Reading an antibody interface against a phage protein

The target is a phage protein from the Bacillus cereus group, possibly a single domain of it. The site spans several strands and their connecting loops, mixing acidic side chains with aromatic and aliphatic ones.

Target sequence: MERQMDLREVKKKINESRVSKLQVELFNWNGDEDESGFDLMVNLLDSDGDLIKDMVVIEYKQEEEKQAQAEAKKIHKKLSEHYTWMEVKYTETHE

The binder is an antibody Fv, and it starts as: VH: EVQLVESGGGLVQPGGSLRLSCAASGYNIYYRPTNWVRQAPGKGLEWMGWIFARRGLIIYADSVKGRFTFSLDTSKSTAYLQMNSLRAEDTAVYYCARDNRRGILKYWGQGTLVTVSS VL: DIQMTQSPSSLSASVGDRVTITCKASQNIYKELAWYQQKPGKAPKALIYSASKLLSGVPYRFSGSGSGTDFTLTISSLQPEDFATYYCQQVDSLTRTFGQGTKVEIK

The two are predicted to dock like this:
Amino acid sequence: MERQMDLREVKKKINESRVSKLQVELFNWNGDEDESGFDLMVNLLDSDGDLIKDMVVIEYKQEEEKQAQAEAKKIHKKLSEHYTWMEVKYTETHE
Amino acid sequence: EVQLVESGGGLVQPGGSLRLSCAASGYNIYYRPTNWVRQAPGKGLEWMGWIFARRGLIIYADSVKGRFTFSLDTSKSTAYLQMNSLRAEDTAVYYCARDNRRGILKYWGQGTLVTVSS
Amino acid sequence: DIQMTQSPSSLSASVGDRVTITCKASQNIYKELAWYQQKPGKAPKALIYSASKLLSGVPYRFSGSGSGTDFTLTISSLQPEDFATYYCQQVDSLTRTFGQGTKVEIK
Repeated sequence: MERQMDLREVKKKINESRVSKLQVELFNWNGDEDESGFDLMVNLLDSDGDLIKDMVVIEYKQEEEKQAQAEAKKIHKKLSEHYTWMEVKYTETHE
Repeated sequence: EVQLVESGGGLVQPGGSLRLSCAASGYNIYYRPTNWVRQAPGKGLEWMGWIFARRGLIIYADSVKGRFTFSLDTSKSTAYLQMNSLRAEDTAVYYCARDNRRGILKYWGQGTLVTVSS
Repeated sequence: DIQMTQSPSSLSASVGDRVTITCKASQNIYKELAWYQQKPGKAPKALIYSASKLLSGVPYRFSGSGSGTDFTLTISSLQPEDFATYYCQQVDSLTRTFGQGTKVEIK
């Protein structure tokens, strides 16, 4: 796995933005050997559910699915406990 | 196998319109940006913009904003480039290209030539 | 938009030479830089992403380095098949920008 942001940086970006909803998304890339794997993302949404910003927090290899799912659920729980006033969605997307 | 095929290029007069197609296969165009890139004869690559259905995003380069429109038909796995009010400086080979996970354009079509001339 | 300036615009070199091409961004793009090779009459071929990571099947004589605003593509020992034009591209912003290209000619 390769971390792009720690949770502190994620929270800073959320707090600097006019965010109405959050989405923790684990996106599974269906590609060749250069691009297969998972991106753990935190997506910032407006009140209509439209994307304001997406952020890749951690990149995972294809064989790291269980590790990626566990971390994505952990981050979802932490953000839900911190941002109690807004919806924090959890989504797994397979391409 | 990922494949992109452009079509619809040809000779058009200044002020005319033309629609290019980019037929994609081997992947679902909903999940990947489709980029348009052009290259005037003897010149460098010019990124024109991209369309990305999953994110609801359409981004145009300033040089084509207002005259050119991107669209998708996901049921046909095809992207379209509508070009209006064509000028001589729009003469180029037009490519469609798909991002990989890291934003690099790994997959390109063969290009289609658009010539804008009186 | 982020402007990308390549140097030199062209160069001539012999087989076996070490070739260095630079790319300068008008603002910090971190490591969000790609390199492409294009031969006449062909679509560009992707070489390097994230400034330094080779795509599968790209020969190890190609390497990339840099971060921030200054980036370098190096060919450690030029081969006859490396005669081409090379482009950098920033992928940091939603508007993606190519450099003007560097033509590599064999002496």

Numbering runs sequentially along each chain rather than following an antibody scheme. Binder residues are marked heavy or light, and all others belong to the target. Every structure and outcome here is computed, and nothing has been measured. Each step is compared with the reference, the best design so far, and its replacements are carried forward only if they improve the prediction.

Q: Light Leu55, in CDR-L2, rests against target Asp34. What does the smaller side chain of light L55V do?

A: Predicted affinity holds level. Valine has no lasting contact with the target, which suggests that a hydrocarbon touching this carboxylate contributes little.

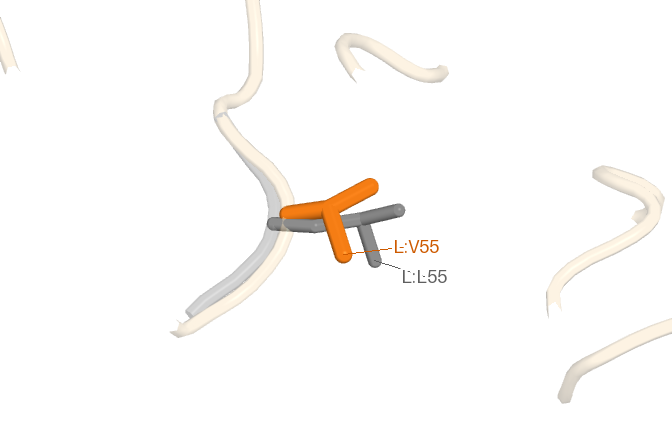
Light L55V, with no target residue near enough to draw; close-ups show old side chains in gray, new ones in orange and target residues in blue. These views use one predicted model apiece and draw its polar contacts as dashes; some don't hold up in repeat predictions, and the text doesn't count them.

Q: Next door, light Ser56 hydrogen-bonds to Glu33 and Asp34. How does light L55I/S56L fare?

A: The modelled interaction is about as strong as before. Isoleucine loses touch with Asp34 and leucine only grazes it. The serine's hydrogen bonds seem dispensable, perhaps because water serves these loop acids equally well.

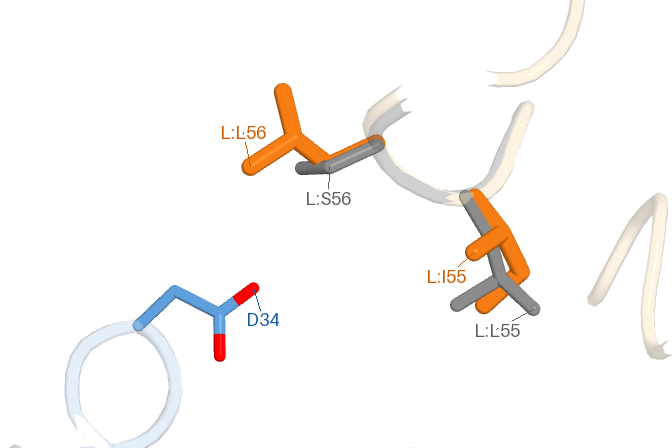
Light L55I/S56L beside target Asp34.

Q: Heavy Lys106, in CDR-H3, forms salt bridges with Asp32 and Asp34. What if heavy K106R accompanies light S56W, which removes the hydrogen-bonding serine?

A: The pair is computed to be neutral. Arginine keeps the positive charge and the same salt bridges, while tryptophan finds no stable partner.

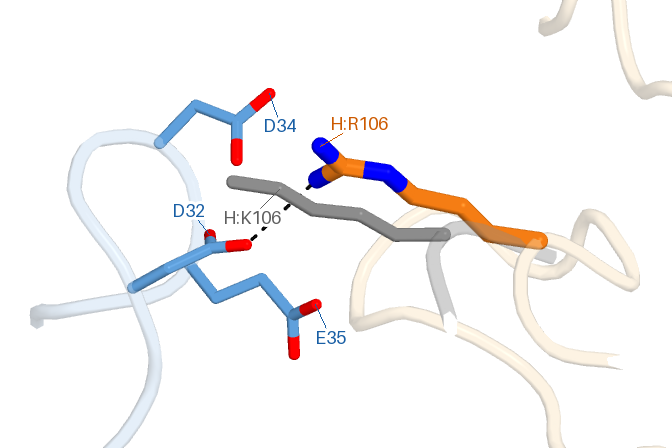
Heavy K106R with target Asp32, Asp34 and Glu35.

Q: Heavy Arg101, in CDR-H3, lies against Trp29, pairs with Asp39 and hydrogen-bonds to the backbone of Ser36, Phe38 and Tyr60. What follows from heavy R101Y with light S56G, again giving up the serine's bonds?

A: Predicted affinity hardly moves. Tyrosine only brushes the target, glycine makes no steady contact, and the pose shifts. Heavy Leu57 reaches Leu51 and heavy Arg98 pairs with Asp32, which may offset the losses.

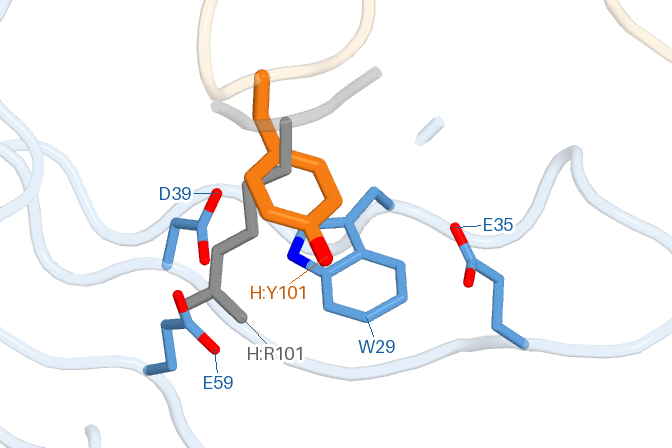
Heavy R101Y with target Trp29, Glu35, Asp39 and Glu59.

Q: Heavy Arg55, in CDR-H2, bridges to Glu25 and Asp54 and leans on Leu51. What happens when heavy R55G/K106S removes it along with the lysine facing Asp32 and Asp34?

A: The modelled interaction is essentially unchanged. The salt bridges of both residues go, but glycine makes a backbone hydrogen bond with Leu51, and heavy Phe52 and heavy Leu57 close on that leucine too. These contacts may compensate.

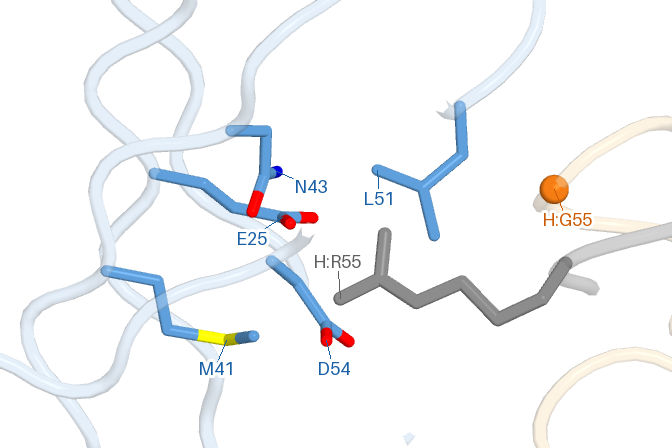
Heavy R55G with target Glu25, Met41, Asn43, Leu51 and Asp54.

Q: Heavy R101E reverses the charge facing Asp39, and light L55W enlarges the residue touching Asp34. What is their joint effect?

A: It is computed to be neutral. The pose shifts, and glutamate sits against Phe27 and Trp29, hydrogen-bonding to the latter, while the new tryptophan skims Glu35. The glutamate is still near the like charge of Asp39, so the contacts do not fully explain this tolerance.

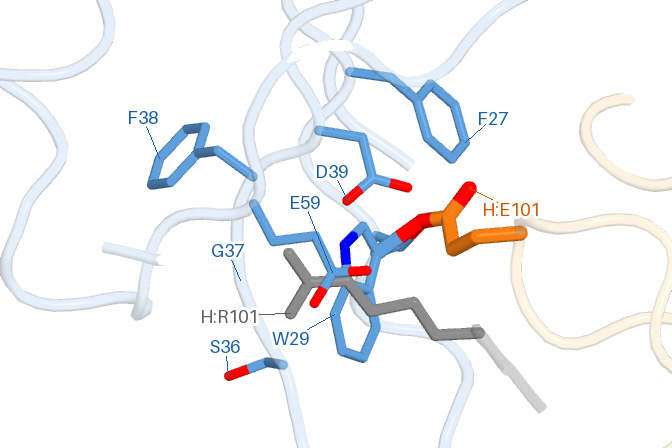
Heavy R101E with target Phe27, Trp29, Asp39 and Glu59.

Q: Heavy Tyr31, in CDR-H1, contacts Phe27, Thr93 and Glu95, while light Lys53, in CDR-L2, grazes Glu2. What comes of heavy Y31F with light K53G?

A: Predicted affinity stays about the same. Phenylalanine retains Phe27 and Glu95, and glycine has no lasting contact. Neither the hydroxyl nor the lysine appears necessary in this pose.

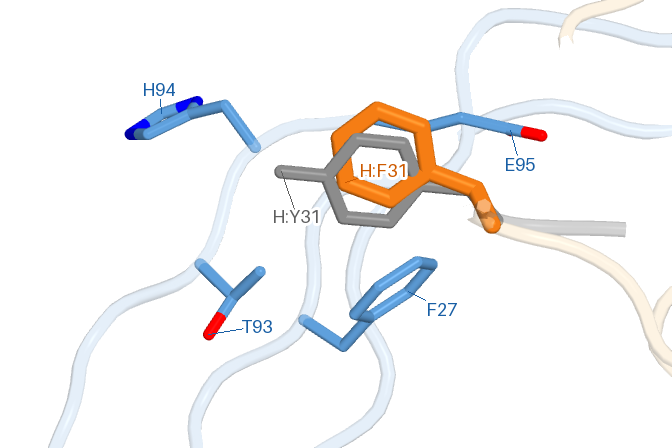
Heavy Y31F with target Phe27, Thr93, His94 and Glu95.

Q: Heavy Arg54, in CDR-H2, pairs with Glu25 and lies against Phe27. How does heavy R54H compare?

A: The modelled interaction holds steady. Histidine hydrogen-bonds to Glu25 and contacts Phe27 and Thr93, so a flat polar group can apparently stand in for arginine here.

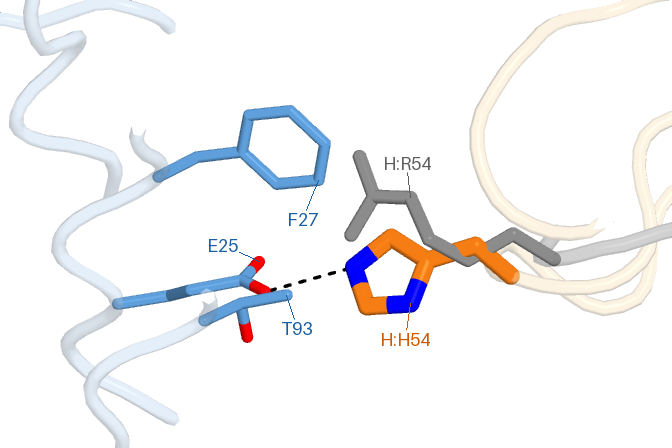
Heavy R54H with target Glu25, Phe27 and Thr93.

Q: What does light S56Y do alone, in place of the serine bonded to Glu33 and Asp34?

A: Predicted affinity is little changed. Tyrosine makes no steady contact, while elsewhere light Asp92 pairs with target Lys53. With leucine, tryptophan and glycine also tolerated, the position seems indifferent to its side chain.

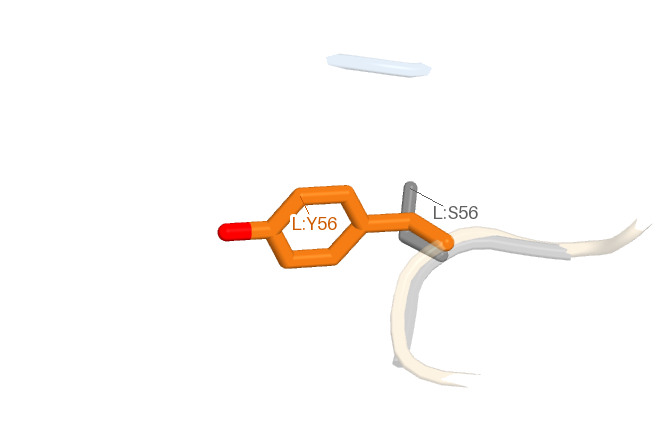
Light S56Y, with no target residue near enough to draw.

Q: Heavy Arg102, in CDR-H3, pairs with Glu59, as heavy Arg55 does with Glu25 and Asp54. What if heavy R55Q/R102N neutralizes both?

A: The change is computed to make no real difference. Glutamine keeps Leu51 and hydrogen-bonds to Asp54, and asparagine only brushes Asp34. These salt bridges may barely repay the cost of stripping water from their charges.

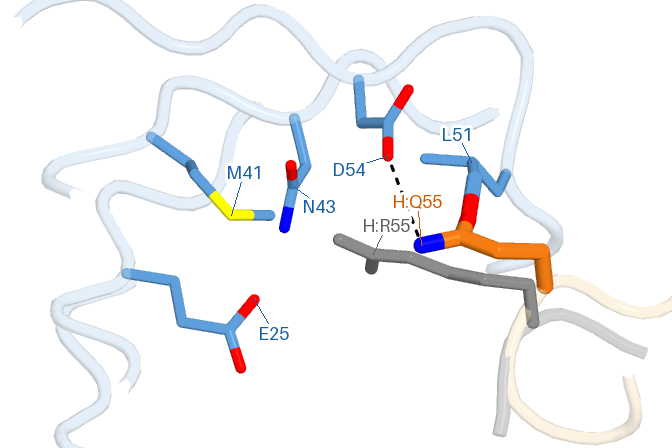
Heavy R55Q with target Glu25, Met41, Asn43, Leu51 and Asp54.

Q: Heavy Tyr107, in CDR-H3, hydrogen-bonds to Asp32, and heavy Tyr31 covers Phe27, Thr93 and Glu95. Where does heavy Y31T/Y107V lead?

A: Predicted affinity remains level. Threonine keeps only Glu95 and valine loses contact. The pose shifts and brings heavy Phe52 onto Phe27 and Trp29, possibly making up for the missing rings.

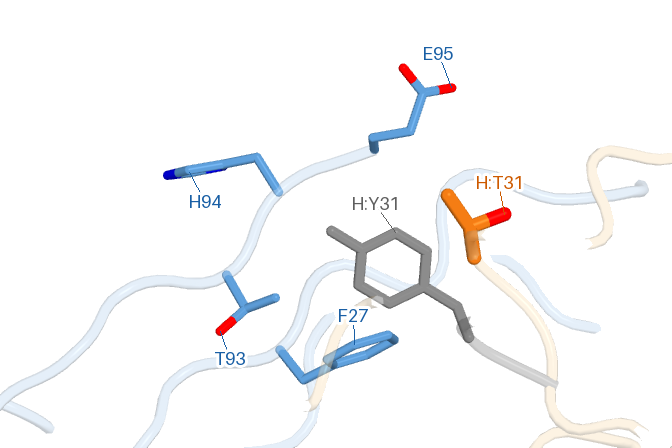
Heavy Y31T with target Phe27, Thr93, His94 and Glu95.

Q: Heavy R55E/Y107K puts an acid where arginine meets Glu25 and Asp54, and a base where tyrosine meets Asp32. What is the result?

A: The modelled interaction gets weaker, and the starting design remains the reference. Glutamate merely grazes Leu51, and lysine finds no partner. Since glycine and glutamine are tolerated at heavy 55, repulsion from Glu25 and Asp54 is a likelier cause than the lost salt bridges, although the lysine may share the blame.

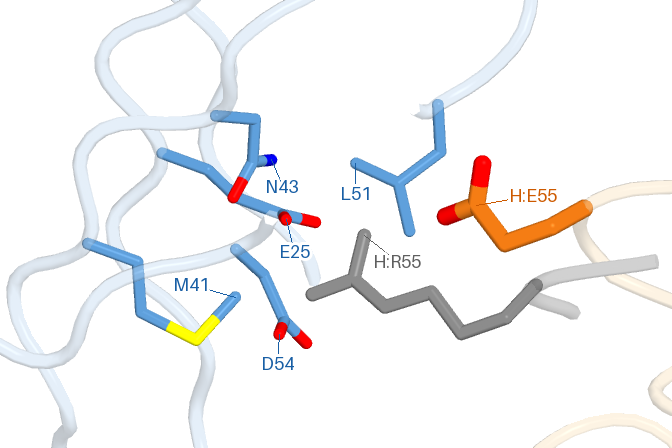
Heavy R55E with target Glu25, Met41, Asn43, Leu51 and Asp54.

Q: Heavy Leu57, in CDR-H2, has no steady target contact in the reference. What does heavy L57F do?

A: Predicted affinity rises sharply, and this design becomes the reference. Phenylalanine settles on Leu45 and Leu51. The pose shifts, heavy Phe52 meets Phe27 and Trp29, and salt bridges from heavy Arg32 to Glu35 and heavy Arg54 to Glu25 are lost. The larger ring probably buries a nonpolar patch that leucine, which reaches Leu51 in some earlier steps, cannot cover as well.

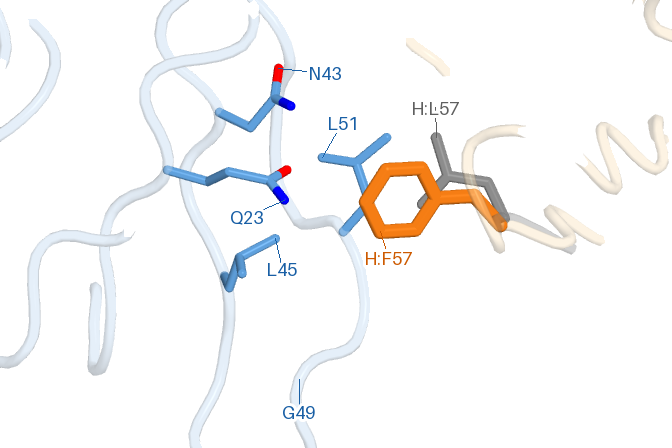
Heavy L57F with target Gln23, Asn43, Leu45, Gly49 and Leu51.

Q: With heavy Phe57 now on Leu45 and Leu51, how does the different ring of heavy F57H fare?

A: It is computed to be strongly unfavorable. Histidine hardly reaches Leu51, the pose shifts, and heavy Phe52 leaves Phe27 and Trp29. The salt bridges just lost return without rescuing the design. The patch seems to need a large nonpolar face, which a smaller, polar ring cannot supply.

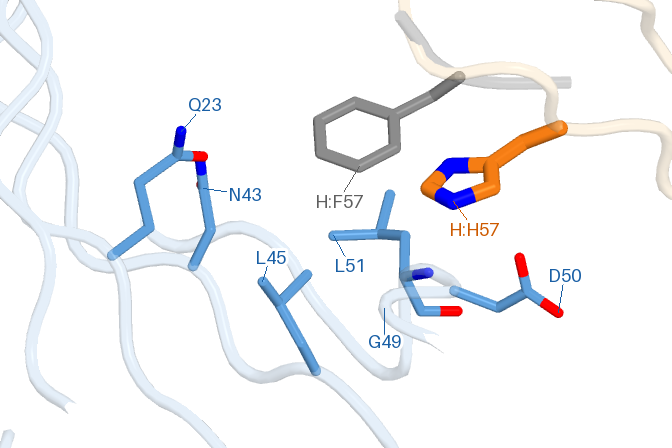
Heavy F57H with target Asn43, Leu45, Asp50 and Leu51.

Q: In this reference, heavy Tyr31 touches His94 and Glu95, and heavy Phe52, in CDR-H2, lies on Phe27 and Trp29. What about heavy Y31T/F52L?

A: Predicted affinity falls steeply. Threonine only skims Glu95, leucine makes no steady contact, and heavy Arg55 loses its packing against Glu25, Phe27 and Met41. Losing the aromatic contact at heavy 52 is the likelier cause, given that heavy Y31T was tolerated earlier, but this step does not separate the two.

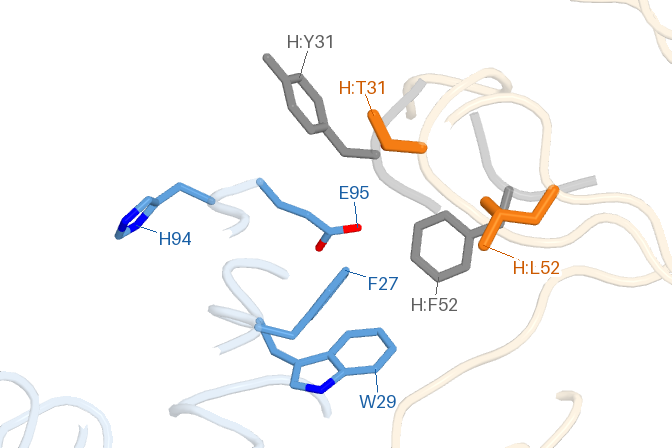
Heavy Y31T/F52L with target Phe27, Trp29, His94 and Glu95.

Q: Light Tyr49, a framework residue, hydrogen-bonds to Glu35 in the reference. What does light Y49N bring?

A: The modelled interaction gets weaker. Asparagine can donate hydrogen bonds but is probably too short to reach. Light Lys53 also loses its salt bridge to Glu35, and heavy Asn100 its bond to Asp34, so the tyrosine may help hold this acidic loop in place.

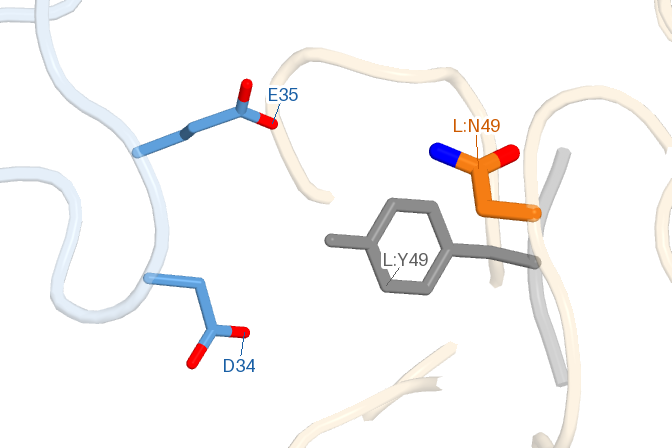
Light Y49N with target Asp34 and Glu35.

Q: What happens when heavy Y31Q alone replaces the ring lying against His94 and Glu95?

A: Predicted affinity stays where it is, and so does the reference. Glutamine only brushes Phe27 and Glu95. The ring here appears optional, which strengthens the suspicion that heavy F52L drove the earlier fall.

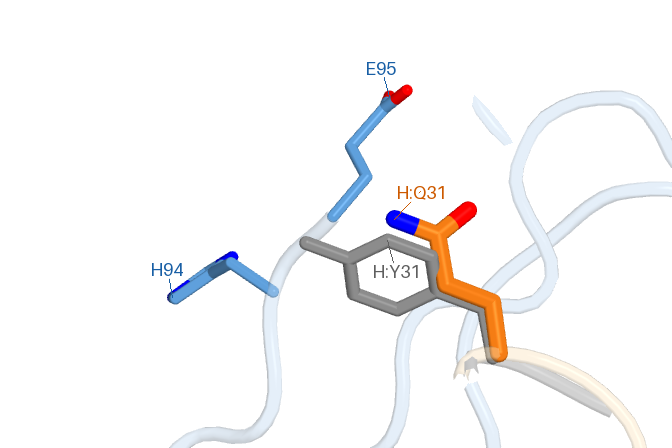
Heavy Y31Q with target His94 and Glu95.

Q: Heavy Asp99 and heavy Gly103, both in CDR-H3, have no steady target contacts. How does heavy D99S/G103R turn out?

A: The pair is computed to be favorable and becomes the reference. Arginine forms a salt bridge with Asp54, while serine stays out of contact. Both replacements make the loop more positive, which plausibly suits this acidic surface, but neither is tested alone.

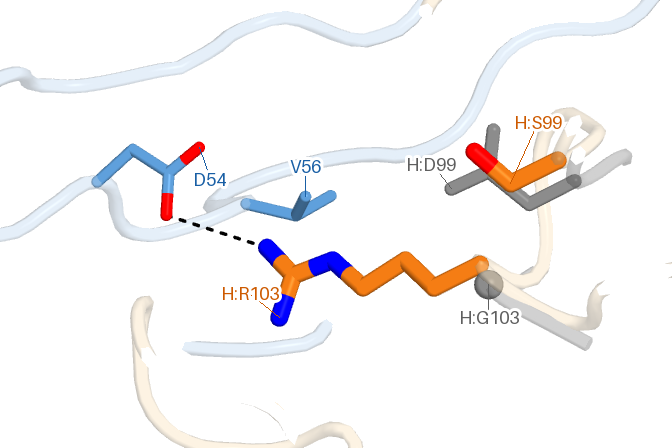
Heavy D99S/G103R with target Asp54 and Val56.

The best design overall carries heavy L57F/D99S/G103R. Its predicted affinity is far above that of the start, and its interface is modelled with confidence.

Final sequence: VH: EVQLVESGGGLVQPGGSLRLSCAASGYNIYYRPTNWVRQAPGKGLEWMGWIFARRGFIIYADSVKGRFTFSLDTSKSTAYLQMNSLRAEDTAVYYCARSNRRRILKYWGQGTLVTVSS VL: DIQMTQSPSSLSASVGDRVTITCKASQNIYKELAWYQQKPGKAPKALIYSASKLLSGVPYRFSGSGSGTDFTLTISSLQPEDFATYYCQQVDSLTRTFGQGTKVEIK

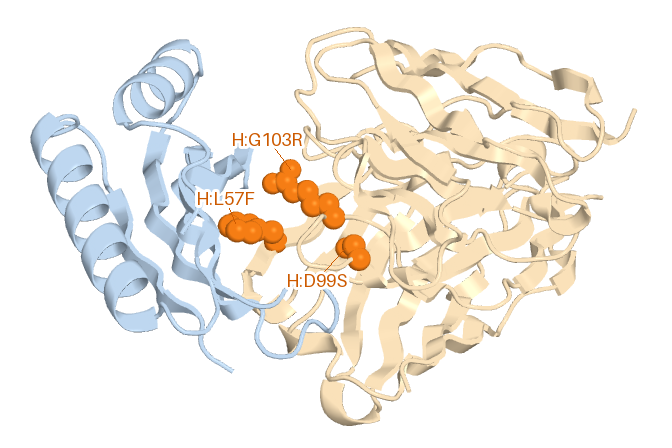
The whole final complex, with the target in pale blue, the binder in pale orange and the side chains that differ from the start as orange spheres.

So what does this target want? The predictions favor, above all, cover for its nonpolar side chains. Phenylalanine at heavy 57, over Leu45 and Leu51, has the clearest support. An aromatic ring at heavy 52, against Phe27 and Trp29, probably matters too. At the acidic loop, they favor a long hydrogen-bond donor, tyrosine at light 49, reaching Glu35.

They also favor a more positive CDR-H3, with serine at heavy 99 and arginine at heavy 103 beside Asp54, taken as a pair. Yet many individual charged contacts look replaceable. Heavy 54, 101, 102 and 106 and light 55 and 56 all tolerate change, though they are tested only before heavy L57F shifts the pose. Heavy 31 accepts a side chain without a ring both before and after.

The predictions argue against a small polar ring at heavy 57 and a short side chain at light 49. Less certainly, since each comes with a second replacement, they argue against losing the ring at heavy 52 and against an acid at heavy 55, facing Glu25 and Asp54.